# Mutating a nanobody against a TfoX N-terminal domain protein

The starting design was a 112-residue nanobody for which modelling found no reliable position on its target, a TfoX N-terminal domain-containing protein from Rubellimicrobium mesophilum. All structures and binding outcomes here were computed rather than measured.

Target sequence: MDLAMRDRDLEQRLRADLTTRDGITETTMFGSLAFLLRGNLLACASHEGLLARLGRGNEGWALALPGVTTPMSGTRSMKGWVRLPPGLAADPALRARVLDAATAFVASLPPK

Starting nanobody: EVQLVESGGGLVQAGGSLRLSCVASGIGANLNSMAWYRQPPGNERDWVATIYKELTFYADSVKGRFTVSRDNAKNTLYLQMNSLEPEDTATYYCWDALNRIWGQGTLVTVSS

This is the structural model for those sequences.
Amino acid sequence: MDLAMRDRDLEQRLRADLTTRDGITETTMFGSLAFLLRGNLLACASHEGLLARLGRGNEGWALALPGVTTPMSGTRSMKGWVRLPPGLAADPALRARVLDAATAFVASLPPK
Amino acid sequence: EVQLVESGGGLVQAGGSLRLSCVASGIGANLNSMAWYRQPPGNERDWVATIYKELTFYADSVKGRFTVSRDNAKNTLYLQMNSLEPEDTATYYCWDALNRIWGQGTLVTVSS
Repeated sequence: MDLAMRDRDLEQRLRADLTTRDGITETTMFGSLAFLLRGNLLACASHEGLLARLGRGNEGWALALPGVTTPMSGTRSMKGWVRLPPGLAADPALRARVLDAATAFVASLPPK
Repeated sequence: EVQLVESGGGLVQAGGSLRLSCVASGIGANLNSMAWYRQPPGNERDWVATIYKELTFYADSVKGRFTVSRDNAKNTLYLQMNSLEPEDTATYYCWDALNRIWGQGTLVTVSS
């Protein structure tokens, strides 16, 4: 997993999707653009696609799509997270659905 | 405001080890969303490692050799660097991704 390689087109698409939502901030995390919702990590864009936090038990519909995977932190599986490859992340309807689900979950967490 | 101060840099022979420290201070300082970057001489700042809550992430070039960790009681982020190579020569920076604050950097020189 190489989050440090940036995908500037995907970053622009995420900005367009997220900048109007209350509590969103941008940062650089993993060497690439990441979005926090009230201090909790929501999504990240890299050349490997869109990383999004759906929450444990909420990711099944996305993982059923071909090419969507559970990302890794070292040898640890990041349960509740999904990675959409760039082709899927370019689809505005799928991206919006993923970002809406991630926003709903992350909004339920205590702010940081 | 948050301030970050790195230390522990110096001259080391290839194959050697160093541990860098980054002490965080100020209102709002916490170590949940922290990263190490490095800037080789004459080059851009490159991502090295990230710690997000209990998750750690590494650039491919340092996996297996570098370990990021923290001591919350001391508000200190660490980077343990083993099996150092001349290509690891750089100024190393601590980055607080939540507050978007850089440290001043600490120079690491790895000689052959």

Residues are numbered sequentially along each chain, not by an antibody scheme. Each candidate was made from the running best and compared with it.

## L98Y

With L98Y in CDR3, the complex was predicted to form less readily. Neither the leucine nor the larger tyrosine version had a dependable pose, so contacts could not explain why.

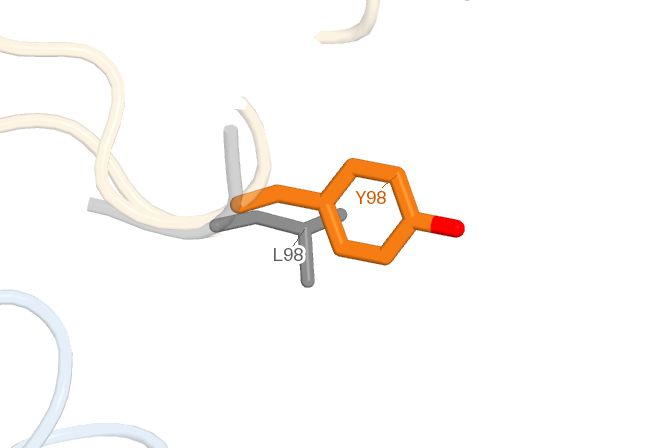
L98Y, with the old binder overlaid on the new pose, the old side chain gray and the new one orange; target residues, blue in these close-ups, are too distant to appear. Throughout, dashed lines are the polar contacts of just the one model drawn; a bond that most other predictions lack is treated as absent in the text.

## R100I

R100I was computed to be unfavorable. It replaced a positive CDR3 side chain with a branched hydrophobic one, and the binder's position stayed uncertain.

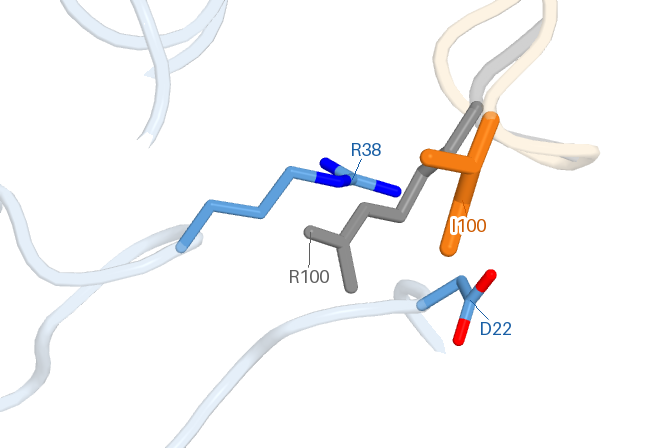
R100I, with the old binder overlaid on the new pose, beside target D22 and R38.

## Y52S

Once Y52S was in the sequence, predicted affinity was lower. CDR2 lost an aromatic ring, but there was no trustworthy interface in which to trace the effect.

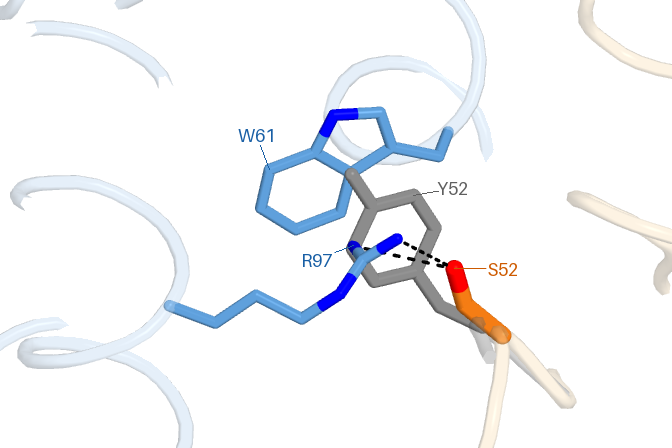
Y52S, with the old binder overlaid on the new pose, beside target W61 and R97.

## L55Q

The modelled verdict on L55Q was detrimental. A polar amide in place of this CDR2 leucine left the docking unresolved.

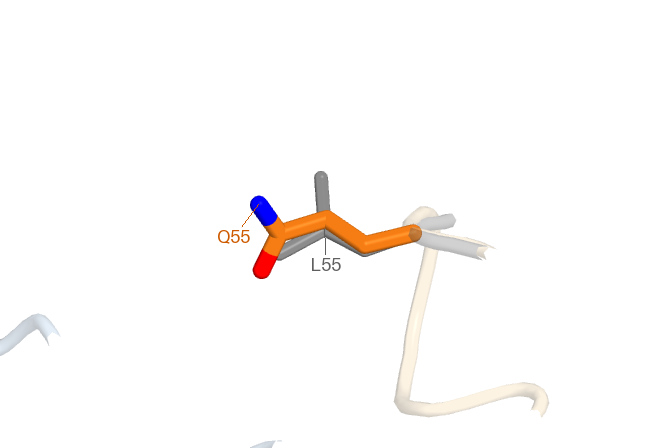
L55Q, with the old binder overlaid on the new pose and no target residue near enough to draw.

## T50I

With T50I, the complex was expected to form less readily. Isoleucine kept the branching of this CDR2 threonine but gave up its hydroxyl, and no credible pose emerged.

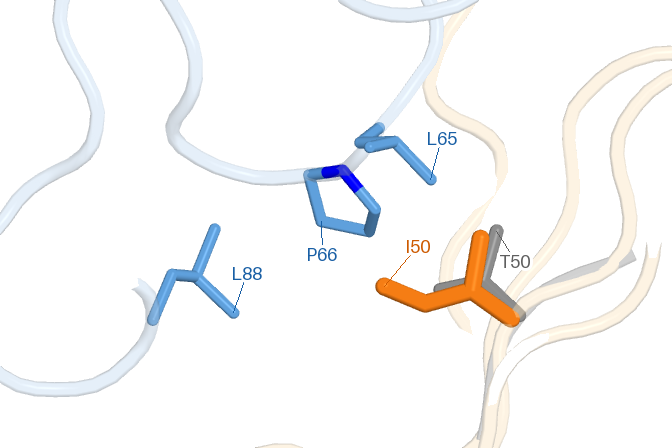
T50I, with the old binder overlaid on the new pose, beside target L65, P66 and L88.

## A97L+L98F

A97L+L98F was predicted to be unfavorable. Extra hydrophobic bulk in CDR3 did not settle the binder, and neither mutation could be blamed individually.

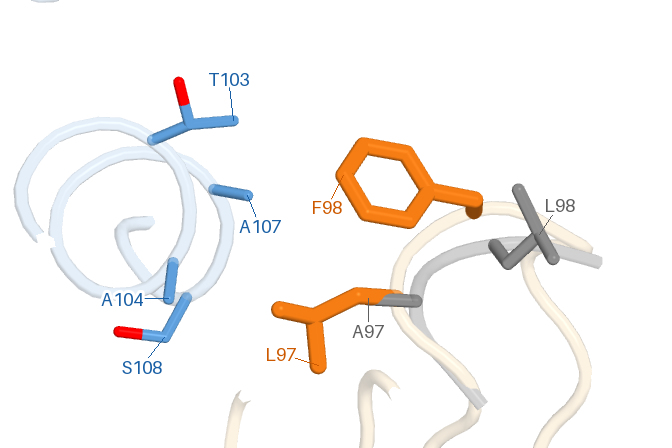
A97L+L98F, with the old binder overlaid on the new pose, beside target T103, A104, A107 and S108.

## Y52T

Y52T lowered the computed affinity. Like serine, threonine offered a hydroxyl without the ring, hinting that the ring mattered, though there were no reliable contacts to confirm it. The starting design remained the running best.

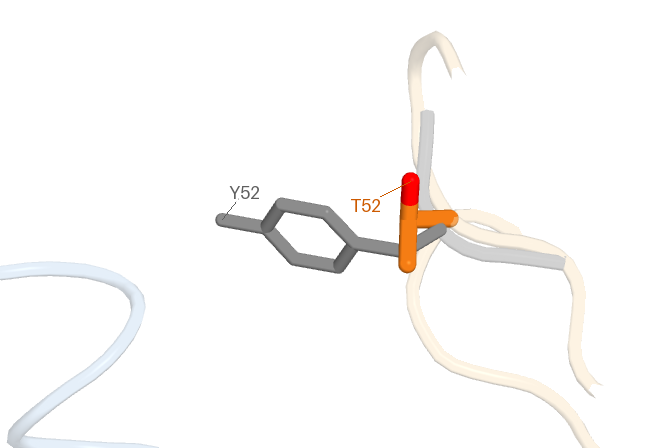
Y52T, with the old binder overlaid on the new pose and no target residue near enough to draw.

## L55F+T56S

L55F+T56S was judged beneficial for predicted binding and became the running best. The binder now had a well-defined position. In CDR2, F55 lay against target S73, R76 and M78, while the backbone of S56 hydrogen-bonded to target S73.

A flat aromatic ring suits both methionine and the long side chain of arginine, so F55 plausibly helped anchor the loop. The mutations arrived together, however, and this candidate could not divide the credit.

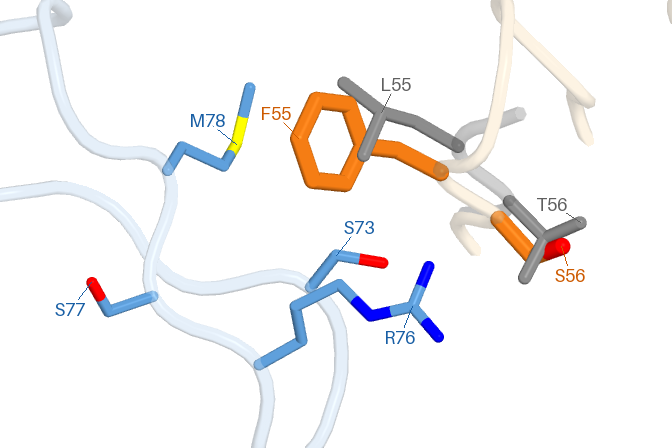
L55F+T56S beside target S73, R76, S77 and M78.

## N32D

With N32D, the complex was predicted to form far more readily. In CDR1, N32 had only grazed target K112, whereas D32 made a salt bridge with it. Binder T50 also shifted its hydrogen bond from the backbone of target F30 to that of M29.

Aspartate is nearly the same size as asparagine, so the gain probably came from placing a negative charge beside the lysine. N32D was carried forward.

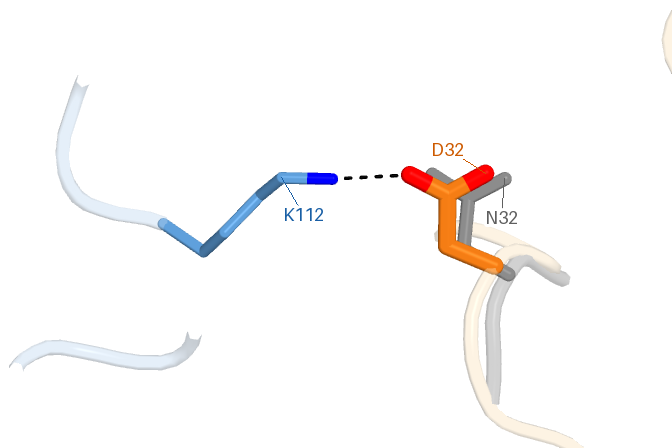
N32D beside target K112.

## T50L+R100H

T50L+R100H was computed to be strongly unfavorable. Binder T50 had rested against target M29 and F30 and hydrogen-bonded to the M29 backbone. Binder R100 had lain along target T27 and hydrogen-bonded to the E26 backbone. The variant could no longer be placed reliably.

Leucine has no hydroxyl, and histidine lacks arginine's reach, so either mutation could have been responsible.

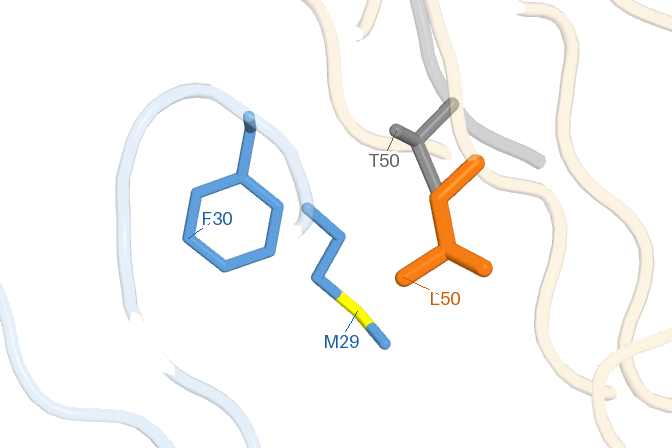
The T50L mutation beside target M29 and F30.

## F55L+S56H

Once F55L+S56H was in the sequence, predicted affinity was much lower. L55 still touched target S73 and M78 but lost the contact F55 had made with R76. Neighboring binder E54 also lost both its packing and its backbone hydrogen bond with R76.

H56 kept the backbone hydrogen bond to target S73, as a main-chain interaction can survive a side-chain swap. The losses pointed toward the missing ring, although a cost from histidine could not be excluded.

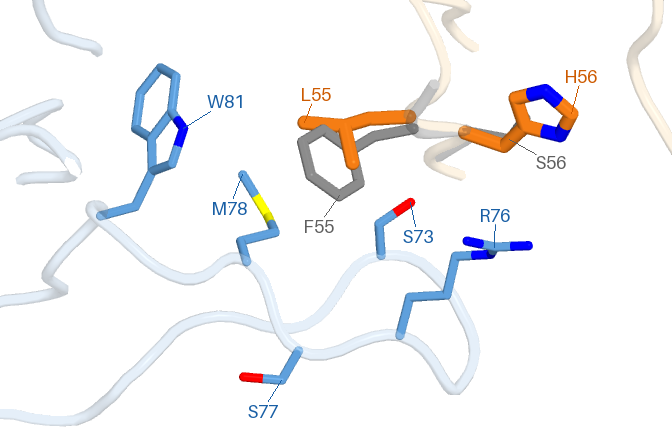
F55L+S56H beside target S73, R76, S77, M78 and W81.

## K53N

The modelled verdict on K53N was highly beneficial. Binder K53, in CDR2, had held its positive charge close to target K112. Neutral N53 only brushed target R53 and K112, and binder T50 lost its packing against target M29.

With so little new contact, relief of charge repulsion was the likeliest explanation. Removing a bad interaction can matter as much as adding a good one. This candidate became the running best.

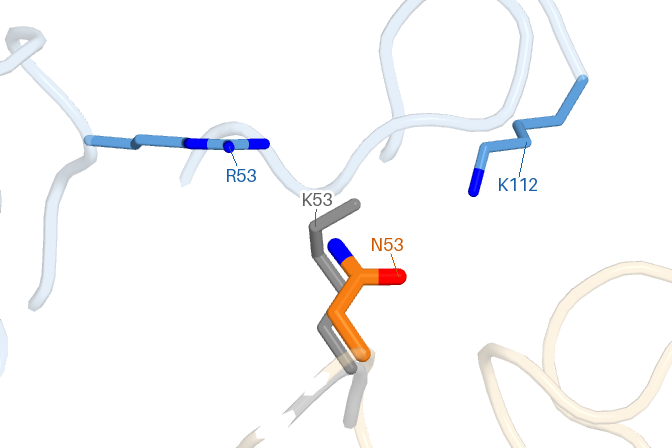
Binder K53N beside target R53 and K112.

## T50R

With T50R, the complex was expected to form far less readily. Threonine had sat against target F30, and with arginine the pose became unreliable. A long, charged side chain probably did not fit there. Tested alone, it showed how sensitive position 50 was.

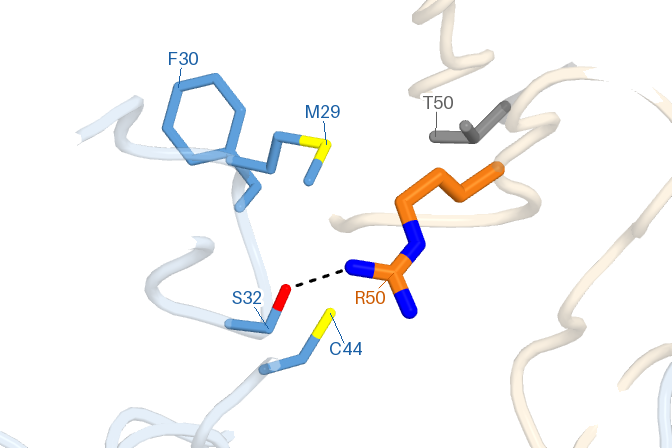
T50R beside target M29, F30, S32 and C44.

## F55G

F55G was predicted to be very unfavorable. Glycine removed the side chain that had covered target S73, R76 and M78, and the binder lost its defined position. Added loop flexibility may have contributed, but this single mutation supported the idea of F55 as an anchor.

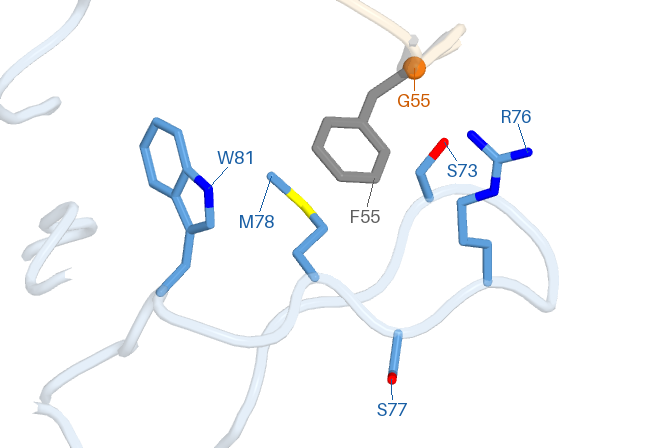
F55G, with the variant overlaid on the earlier pose, beside target S73, R76, S77, M78 and W81.

## F55Y

F55Y left the computed affinity essentially unchanged. Tyrosine met target S73, R76 and M78 just as phenylalanine had, although framework W47 of the binder lost contact with target A4. The ring appeared to be what counted, with no net benefit from the hydroxyl. The running best kept F55.

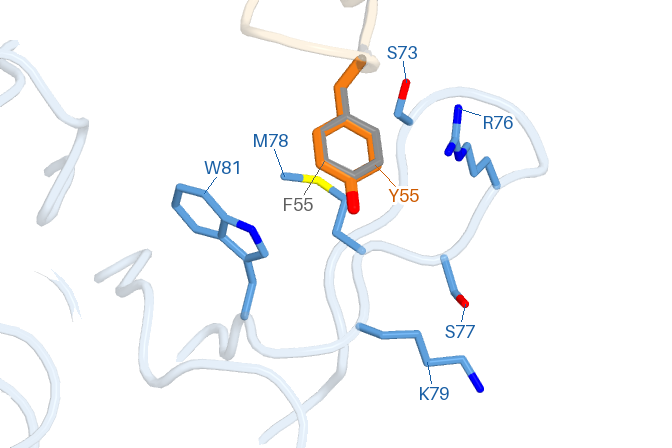
F55Y beside target S73, R76, S77, M78, K79 and W81.

## F57L

F57L was judged detrimental to predicted binding. In CDR2, F57 had spanned target F30, S73 and M78, while leucine reached only F30. Hydrophobicity alone seemed insufficient: the broader ring linked two separate stretches of the target chain.

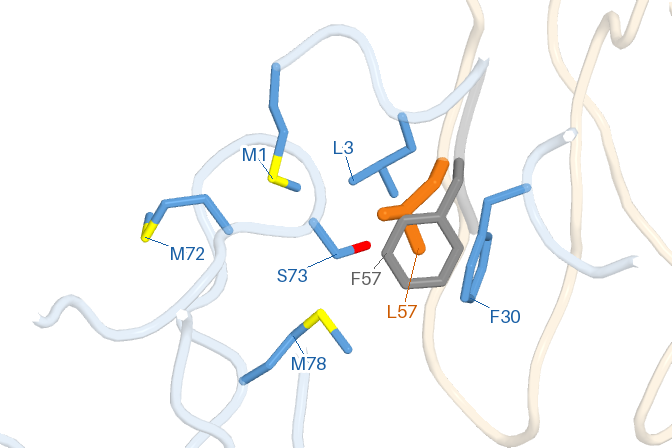
F57L beside target M1, L3, F30, M72, S73 and M78.

## T50M+F57S

With T50M+F57S, the complex was predicted to form much less readily. Both original side chains had touched target F30, with F57 also reaching S73 and M78, and the variant had no dependable pose. Lengthening residue 50 and shrinking residue 57 each echoed an earlier loss, but their shares here could not be separated.

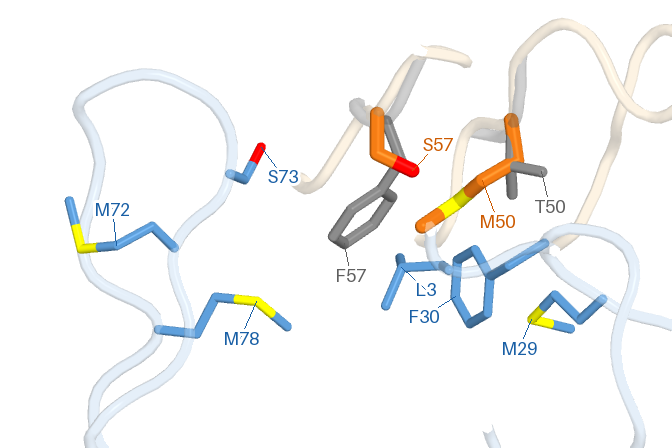
T50M+F57S, with the variant overlaid on the earlier pose, beside target L3, M29, F30, M72, S73 and M78.

## E54F+A97H

E54F+A97H was computed to be unfavorable. Both positions kept their backbone hydrogen bonds, 54 in CDR2 to target R76 and 97 in CDR3 to target T27. H97 gained contact with target M29, but binder Y52 lost its own contact with M29, and binder W47 lost touch with target A4.

Histidine may have displaced the tyrosine, or removing glutamate near an arginine may have cost some attraction. Neither mutation was tested alone, and neither was kept.

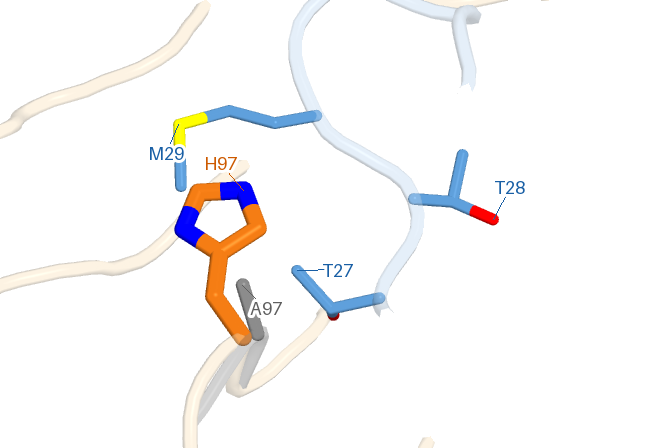
The A97H mutation beside target T27, T28 and M29.

## The final design

The best design overall carried N32D+K53N+L55F+T56S. It was predicted to bind far better than the start, with a confidently modelled interface.

Final nanobody: EVQLVESGGGLVQAGGSLRLSCVASGIGANLDSMAWYRQPPGNERDWVATIYNEFSFYADSVKGRFTVSRDNAKNTLYLQMNSLEPEDTATYYCWDALNRIWGQGTLVTVSS

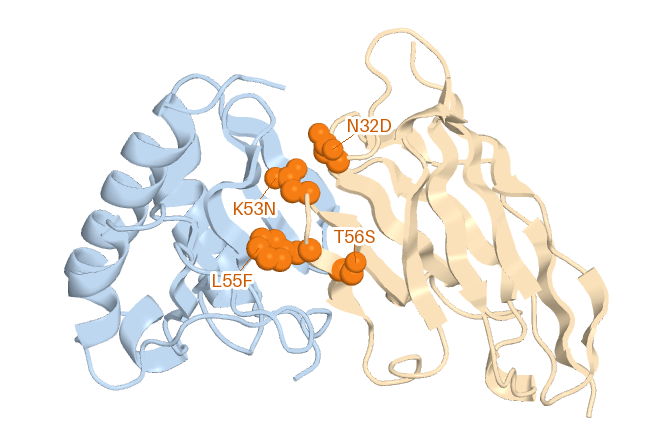
The final complex, with the target pale blue, the binder pale orange and the side chains changed from the start as orange spheres.

## What this target wants from a binder

The predictions favored aromatic side chains in CDR2. Position 55 did best with phenylalanine or tyrosine against target S73, R76 and M78, and position 57 with phenylalanine across target F30, S73 and M78. Binder Y52 lay against target M29, L41 and W81 and hydrogen-bonded to the L41 backbone, which may explain its value, although its replacements were tried only before a pose emerged.

Near target K112, the predictions favored a negative aspartate at binder position 32 and a neutral asparagine over lysine at 53. At position 50, beside target F30, they favored the small threonine. Every candidate with a larger residue there fared worse, though some carried a second mutation.

Backbone hydrogen bonds supported these contacts. The main chain of binder E54, S56 and A97 bonded to target R76, S73 and T27, respectively, while binder Y37, W95 and R100 bonded to the main chain of target G31, T28 and E26. Binder W47 rested on target A4, F30 and G31, and binder L98 on target G39. These positions were probed less directly or not at all, so their side-chain preferences remained less certain.

On this computed evidence, the changes to avoid were positive charge near target K112, extra bulk at binder position 50, and loss of the rings at 52, 55 or 57.